Minibinder mutations against a Streptomyces SbtR-like regulator

A helical tyrosine stands out in this site, flanked by valines and an arginine. The target is a Streptomyces protein containing a transcriptional regulator SbtR-like C-terminal domain, and the binder is a 70-residue helical minibinder.

Target sequence: MRGVPARRVRSRAAGSGAPGSAGSGRGALPARKSSPTWVTDAHEQATATEDPWQALSGFFEQMLTTQAHNRAVVESYAARGGPTSSCAQRCYSFIDELRTRCMDAGLLRPDVTTDDLVLLSGSLSQAVLTAGESHPGQWRRLLRISLDGLSSRNTEPLPEPAVGEEQFLTVR

Starting binder: DDERIAEHLAALAERDPDMSEDVLYAFMNVRQGEGPLTERFADRFEDAESDEELDAVVDEFIDAAIEALR

Predicted structure:
């Protein structure tokens, strides 16, 4: 299975011309003009977090907490055909960074890919919506179950080969 | 109010679904007091006194968020 370059994440067609490309020439990594603002805050928080596992788990928790606190608008938006899972795909490179930190520290099971984490994120986002107002914190249980399953303590191989990034990233 | 705001944001998705979702998250951030648009917009969504006033604030927010995200 191949890893995922950002281009497969609907790269804004490189040639879109949006490019602060003119303004910065020197290759800084501005998590900015093309990232949602809540993602920028979560990026900064996770980057400042020294423990790789806490950085990864905290990023997912912050992402889901934001959705849960804004559930009514998210639910109404989704009901009108608004896409609700593509934001995780747009954070692909940062999720890959968090994954890599955990892998390097030996904390994450070695057979988990960035595509797996992106798909999991979208599934957990859907759990926020499915739980409804009647069960507002149930997504926290699924997050913990998921994080426990990602731990390197788990040695039974995952079934199925990992899927190619293009297949997941082109599905909305 | 949330339903009306969501209608505006979802209509954007017909033109640019990725931008529409990005603007949704920018809105959620403002509601939580975070991000660069907070000072400009956080109180204005709650202070709108009519549907027409809310529509105008949302349209202005969408334009500002799109500019900030590009």
């Amino acid at each position: 299975m191949r890893g995922v370059p950002a281009r497969r994440v609907r790269s804004r067609a490189a040639g879109s011309g949006a490019p602060g490309s003119a303004g910065s020439g020197r290759g800084a990594l501005p998590a900015r003009k093309s990232s949602p603002t809540w993602v920028t805050d979560a990026h900064e928080q996770a980057t400042a977090t020294e423990d790789p596992w806490q950085a990864l788990s905290g990023f997912f928790e912050q992402m889901l907490t934001t959705q849960a606190h804004n559930r009514a608008v998210v639910e109404s938006y989704a009901a009108r055909g608004g896409p609700t899972s593509s934001c995780a795909q747009r954070c692909y490179s940062f999720i890959d960074e968090l994954r890599t930190r955990c892998m390097d520290a030996g904390l994450l099971r070695p057979d988990v890919t960035t595509d797996d984490l992106v798909l999991l994120s979208g599934s957990l986002s859907q759990a926020v919506l499915t739980a409804g107002e009647s069960h507002p914190g149930q997504w926290r249980r699924l997050l913990r179950i998921s994080l426990d399953g990602l731990s390197s303590r788990n040695t039974e191989p995952l079934p199925e080969p990992a899927v190619g990034e293009e297949q997941f990233l082109t599905v909305r | 109010d949330d339903e009306r705001i969501a209608e505006h944001l979802a209509a954007l998705a017909e033109r640019d679904p990725d931008m529409s979702e990005d603007v949704l998250y920018a809105f959620m951030n403002v509601r939580q007091g975070e991000g660069p648009l907070t000072e400009r917009f956080a109180d204005r969504f709650e202070d709108a006194e009519s549907d027409e006033e809310l529509d105008a604030v949302v349209d202005e927010f969408i334009d500002a968020a799109i500019e900030a995200l590009r």

Binder helices 1 and 2 meet around target Tyr77, and helix 2 continues past target Trp38. Every structure and binding outcome here comes from computation, with nothing measured. Each mutant is made from the best design so far and compared with it.

1. Binder Asp18 goes to Gln and Leu24 to Ile. Loop residue Asp18 only grazes the target, while Leu24 in helix 2 rests on target Val73 and Tyr77. What the pair does, basically, is reduce predicted binding. Ile24 keeps both partners, but the binder shifts and its Ala10 leaves Tyr77. Branching near the backbone may fit less well here. The starting design stays.

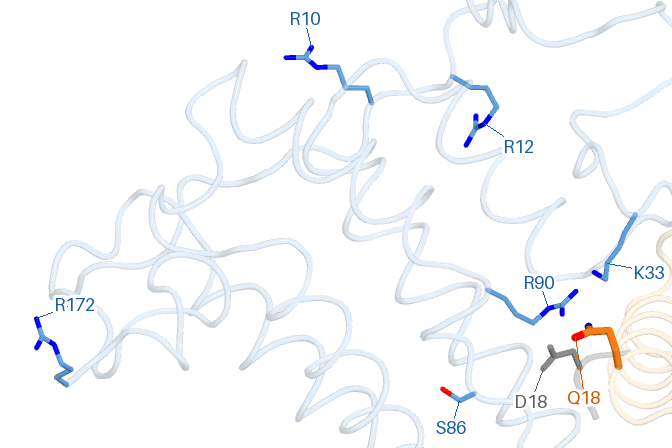
Asp18 to Gln near target Arg12, Ser86 and Arg90, with the old side chain gray, the new one orange and target residues blue. These views use one predicted model apiece and draw its polar contacts as dashes; some don't hold up in repeat predictions, and the text doesn't count them.

2. Binder Leu9 goes to Met and Asn29 to Asp. Leu9 in helix 1 touches target Tyr77, and Asn29 in helix 2 touches target Thr37 and Trp38. As a result, predicted affinity increases, and both mutations carry forward. Met9 keeps the same partner, while Asp29, in a shifted pose, hydrogen-bonds to the backbone of Thr37 and Trp38. A carboxylate suits the exposed amides at the start of a helix, which may explain the gain.

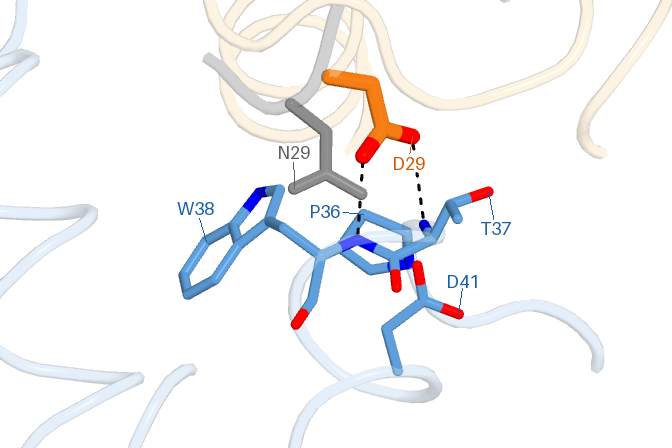
Asn29 to Asp beside target Pro36, Thr37 and Trp38.

3. Binder Ala6 goes to Ser and Asp29 back to Asn. Ala6 in helix 1 sits against target Ser76 and Tyr77, and Asp29 makes the backbone bonds just described. Versus the best design so far, this mutant is predicted to bind far worse. It has no reliable placement. The starting design docks with Asn29, so a polar serine against the tyrosine may share the blame.

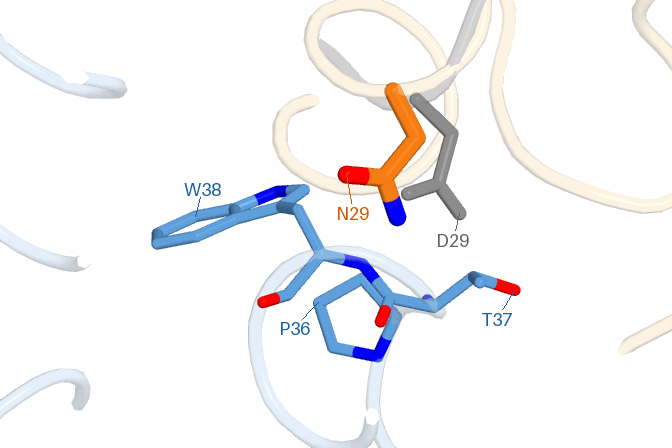
Asp29 to Asn, overlaid on the earlier pose, with target Pro36, Thr37 and Trp38.

4. Binder Tyr25 goes to Gln and Leu69 to Met. Tyr25 in helix 2 lies among target Pro36, Trp38, Cys87 and Arg90, while Leu69 in helix 4 brushes target Ser34. The outcome is a large loss of predicted binding. No convincing complex emerges, and removal of the well-packed aromatic ring seems the likelier cause.

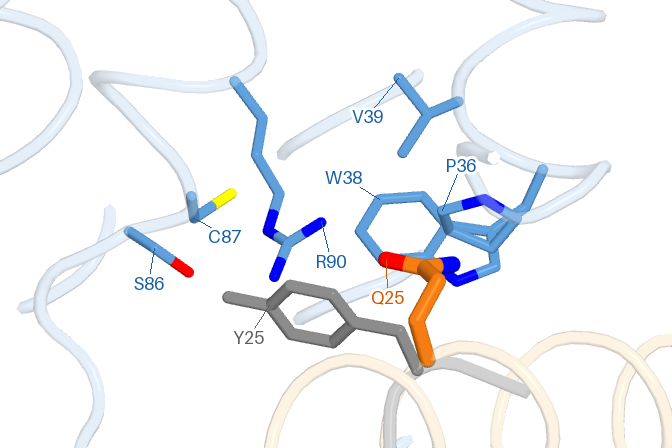
Tyr25 to Gln, overlaid on the earlier pose, with target Pro36, Trp38, Cys87 and Arg90.

5. Binder Ala10 goes to Phe and Asp18 to Ile. Ala10 in helix 1 contacts target Tyr77 and Arg80, and Asp18 skims target Arg32. What these mutations do is sharply reduce modelled binding. Phe10 reaches target Arg80, Gly81 and Gly82 but no longer Tyr77, and the binder moves. The ring may be too bulky for this spot.

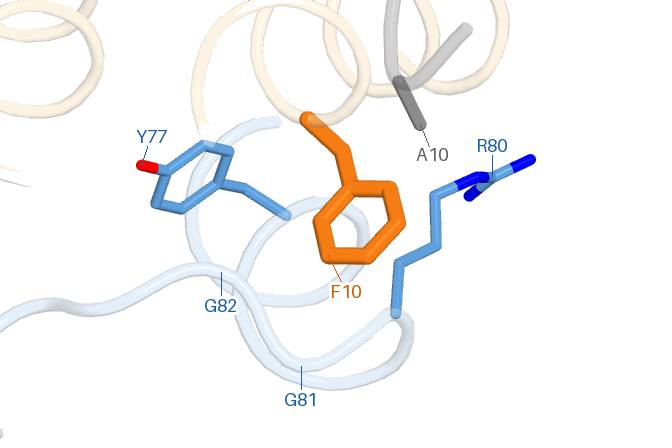
Ala10 to Phe near target Tyr77, Arg80, Gly81 and Gly82.

6. Binder Glu7 goes to Arg and Met9 back to Leu. These helix 1 residues touch target Arg80 and Tyr77, respectively. With both changes, predicted affinity holds, and neither is kept. Leu9 still meets Tyr77, while Arg7 puts like charge beside Arg80. In the shifted pose, binder Tyr25 gains a hydrogen bond to target Gln67, perhaps offsetting the repulsion.

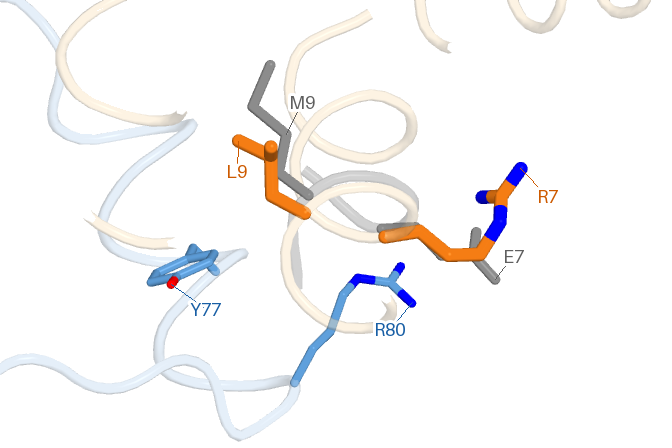
Glu7 to Arg and Met9 to Leu by target Tyr77 and Arg80, with the old binder overlaid on the new pose.

7. Binder Glu21 and Arg31, both in helix 2, go to Leu. Glu21 hydrogen-bonds to target Ser86 and, through its backbone, to Tyr77, while Arg31 grazes target Asn70 and Val73. Versus the best design so far, the mutant is expected to bind far worse. It cannot be placed with confidence, and either loss of a charged residue could be responsible.

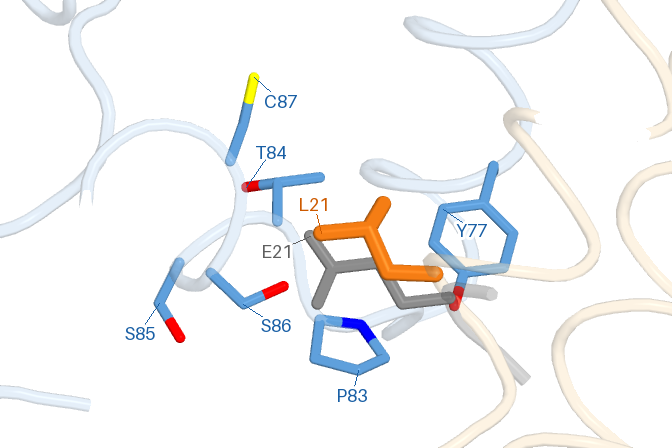
Glu21 to Leu, overlaid on the earlier pose, with target Tyr77, Pro83, Thr84 and Ser86.

8. Binder Glu7 goes to Trp and Arg31 to Tyr. Glu7 leans on target Arg80, and Arg31 lies at the fringe of the interface. The outcome is a steep loss of computed binding, with no dependable pose. Large aromatics may suit these edge positions poorly, or Arg31 may matter more than its sparse contacts suggest.

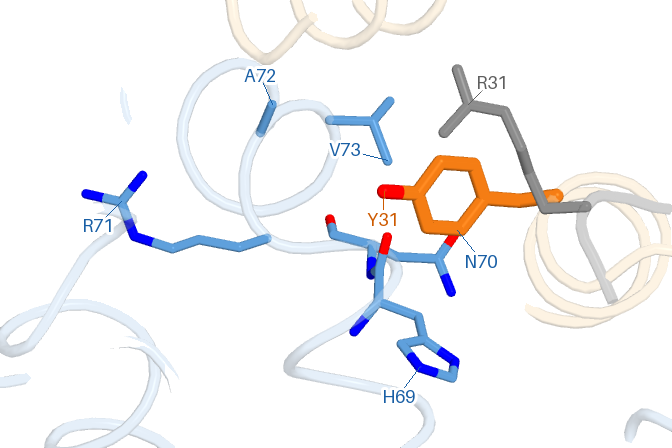
Arg31 to Tyr, overlaid on the earlier pose, with target His69, Asn70 and Val73.

9. Binder Glu21 goes to Asp and Arg31 to Leu. Glu21 lies along target Pro83, Thr84 and Ser86, while Arg31 hardly reaches the target. What this pair does is greatly reduce predicted binding, leaving the placement uncertain. Keeping the negative charge at 21 offers no rescue, which casts suspicion on the Leu31 shared with mutant 7.

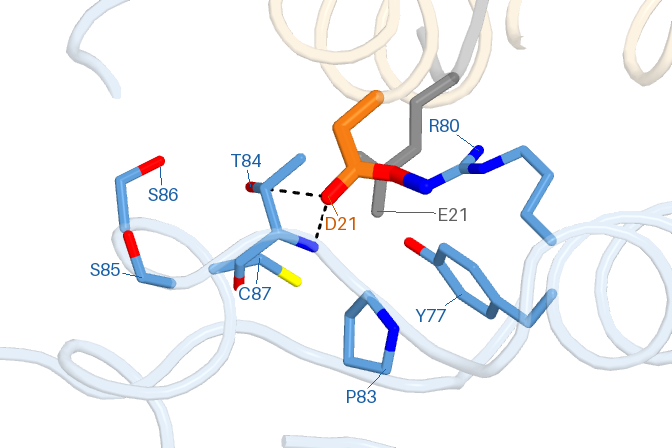
Glu21 to Asp near target Tyr77, Pro83, Thr84 and Ser86.

10. Binder Ser20 goes to Ala and Glu21 to Pro. Both sit early in helix 2 and hydrogen-bond to target Tyr77, Glu21 through its backbone. As a result, modelled affinity increases, and both are kept. Those bonds vanish, Pro21 rests on target Pro83, and the binder resettles, its Asp18 and Met19 meeting target Arg32 and its Leu69 bonding backbone to backbone with target Lys33. Proline often suits a helix's first turn and may favor this arrangement.

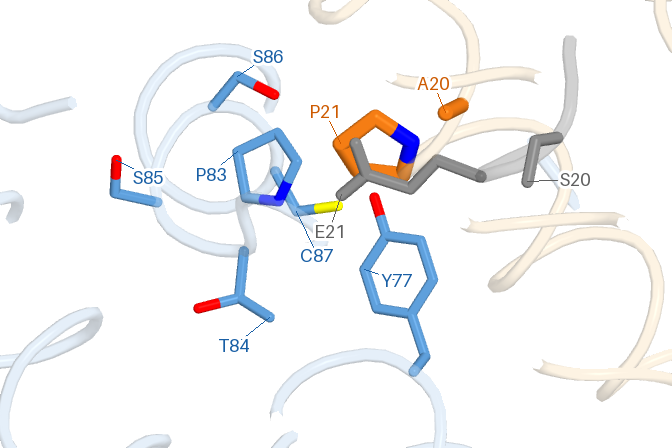
Ser20 to Ala and Glu21 to Pro near target Tyr77, Pro83 and Ser86.

11. Binder Asp2 goes to Glu and Asp16 to Ser. Asp2 in helix 1 touches target Ala72 and Val73, while loop residue Asp16 has no lasting contact. Versus the best design so far, predicted binding is far worse. Glu2 keeps only Ala72, the pose moves, and binder Tyr25 and Met28 lose interactions with target Trp38. The small local changes do not readily explain so large a drop.

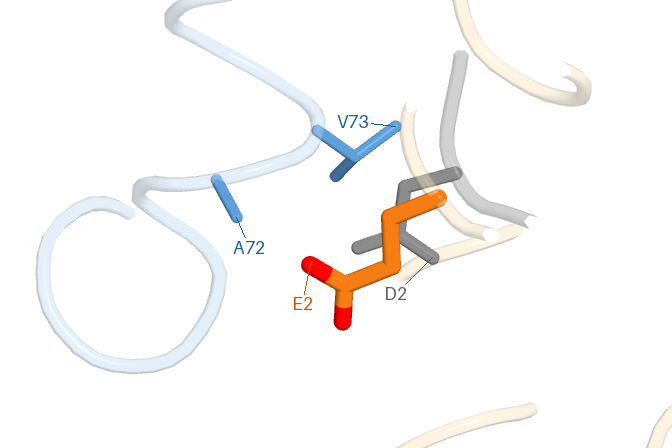
Asp2 to Glu beside target Ala72 and Val73.

12. Binder Met9 goes to Leu and Gln32 to Thr. Met9 lies on target Tyr77, and Gln32, late in helix 2, brushes target Trp38, Thr66 and Asn70. The outcome is a gain in predicted binding, and both carry forward. Leu9 keeps Tyr77, Thr32 settles against target His69, and binder Ile5 reaches target Val73. Leu9 brings no evident gain in mutant 6, so the compact threonine is the likelier contributor.

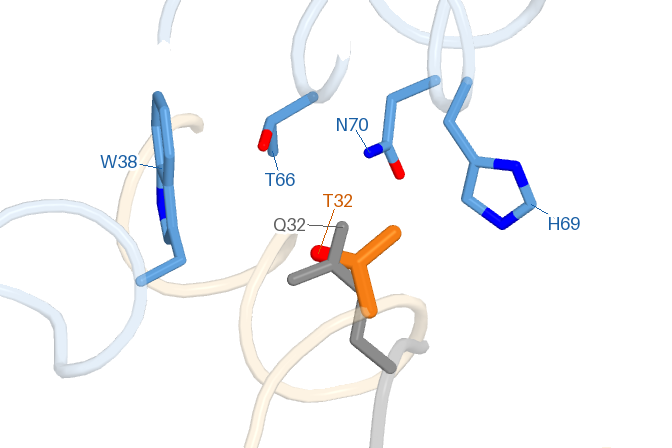
Gln32 to Thr among target Trp38, Thr66, His69 and Asn70.

13. Binder Ala20 goes to Gly and Pro21 back to Glu. Ala20 now rests on target Tyr77, and Pro21 on target Pro83. What the changes do, basically, is cut predicted binding severely. Glu21 regains its backbone bond to Tyr77, but Gly20 scarcely reaches that ring, and binder Asp18 and Met19 release target Arg32. The start of helix 2 may become too flexible.

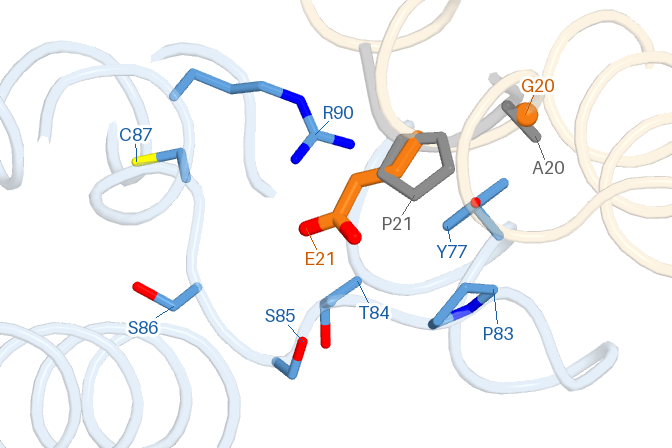
Ala20 to Gly and Pro21 to Glu near target Tyr77, Pro83 and Thr84.

14. Binder Met19 goes to Leu and Glu67 to Met. Met19 in helix 2 lies against target Arg32, and Glu67 in helix 4 grazes target Lys33. As a result, computed affinity decreases. Neither new residue holds a steady contact, and the binder's backbone bonds to Arg32 and Lys33 disappear. Branched leucine may lack the reach to engage this target loop.

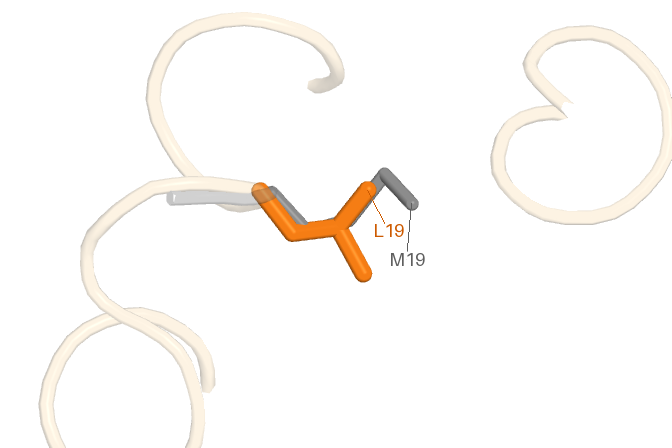
Met19 to Leu, with the old binder overlaid on the new pose and no target residue close enough to draw.

15. Binder Asp18 goes to Tyr and Tyr25 to Leu. Asp18 contacts target Pro30 and Arg32, while Tyr25 meets target Trp38 and Cys87 and hydrogen-bonds to Gln67. Versus the best design so far, the mutant is predicted to bind worse. Leu25 keeps Trp38 and Cys87 but cannot bond to Gln67, and Tyr18 loses the backbone bond to Arg32. Either missing bond could contribute.

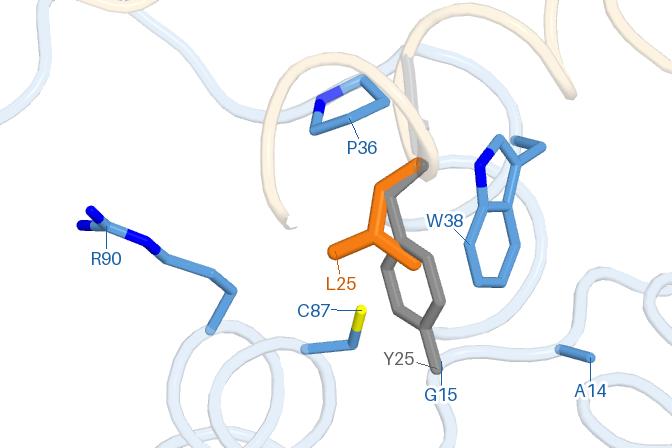
Tyr25 to Leu near target Trp38, Cys87 and Arg90, with the old binder overlaid on the new pose.

16. Binder Ala10 goes to Asp and Met19 to Arg. The old residues touch target Arg80 and Arg32, respectively. The outcome is a large loss of modelled binding. Asp10 forms a salt bridge with Arg80, but helix 1 loses packing against target Val73 and Tyr77. Arg19 finds no stable partner, possibly repelled by Arg32. The new charge pairing apparently cannot replace the lost packing.

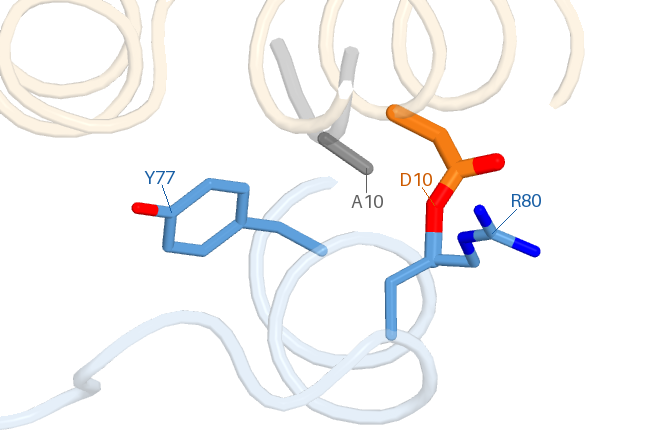
Ala10 to Asp beside target Tyr77 and Arg80.

17. Binder Leu24 goes to Pro and Arg31 to Ala. Leu24 nestles among target Val73, Val74 and Tyr77, while Arg31 skims target Asn70. What this does is drastically reduce expected binding, and no trustworthy pose remains. A mid-helix proline probably distorts helix 2 while removing central packing, though losing Arg31 may also count.

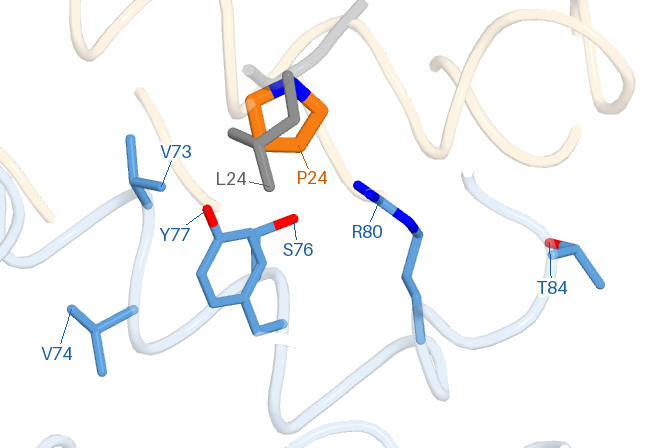
Leu24 to Pro near target Val73, Val74 and Tyr77.

18. Binder Ala6 goes to Thr and Tyr25 to Trp. Ala6 touches target Ser76 and Tyr77, and Tyr25 engages target Trp38, Gln67 and Cys87. As a result, predicted affinity decreases. Thr6 hydrogen-bonds to target Ser76 and Arg80, and Trp25 reaches target Val39, Met63 and Cys91. However, the Gln67 bond goes, and binder Ile5 and Leu24 leave target Val73. The larger side chains may displace their neighbors.

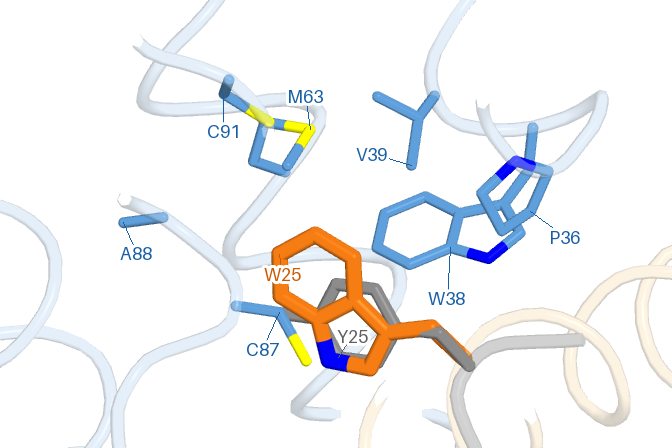
Tyr25 to Trp among target Trp38, Val39, Met63, Cys87 and Cys91.

The best design overall is mutant 12, predicted to bind far better than the start and with a confidently modelled interface. It carries Ser20 to Ala, Glu21 to Pro, Asn29 to Asp and Gln32 to Thr, with position 9 back at Leu.

Final binder: DDERIAEHLAALAERDPDMAPDVLYAFMDVRTGEGPLTERFADRFEDAESDEELDAVVDEFIDAAIEALR

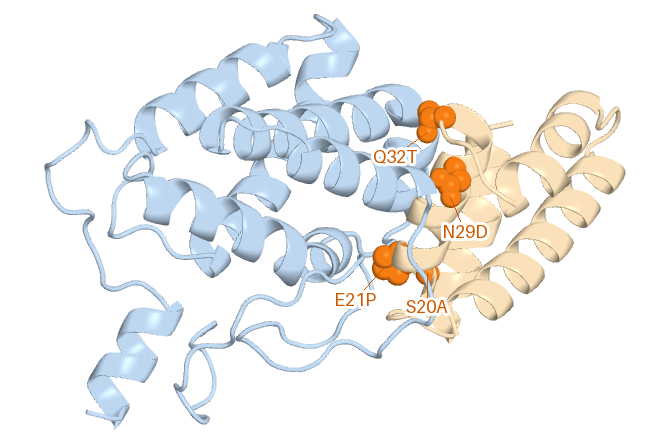
The final complex, with the target pale blue, the binder pale orange and side chains that differ from the start as orange spheres.

The predictions favor a snug nonpolar surface around target Val73 and Tyr77, built from binder Ile5, Leu9, Leu24 and Phe27, with small alanines at 6 and 20 and another at 10 beside target Arg80. Position 9 appears to accept Leu or Met. Early in helix 2, they favor Pro21 against target Pro83, with Met19 and the backbone of Asp18 engaging target Arg32. Binder Asp22 pairs with target Arg32 and Arg90.

Around target Trp38, the preferred binder has Tyr25 for ring packing and a hydrogen bond to target Gln67, Met28 for nonpolar contact, and Asp29 facing the target backbone. A compact Thr32 meets target His69. Mutations come in pairs, so single-residue preferences are inferences, and those at 5, 22, 27 and 28 rest on contacts alone.

On the binder, the predictions argue against bulk or polarity at 6 and 10, glycine at 20, proline at 24, and replacing Asp18, Met19 or Tyr25. Asp2 and Asp16 are best left alone, as is Arg31, since every mutant lacking it loses a reliable pose despite its slight contact. Extra hydrogen bonds or salt bridges are not favored when they cost packing around target Val73 and Tyr77.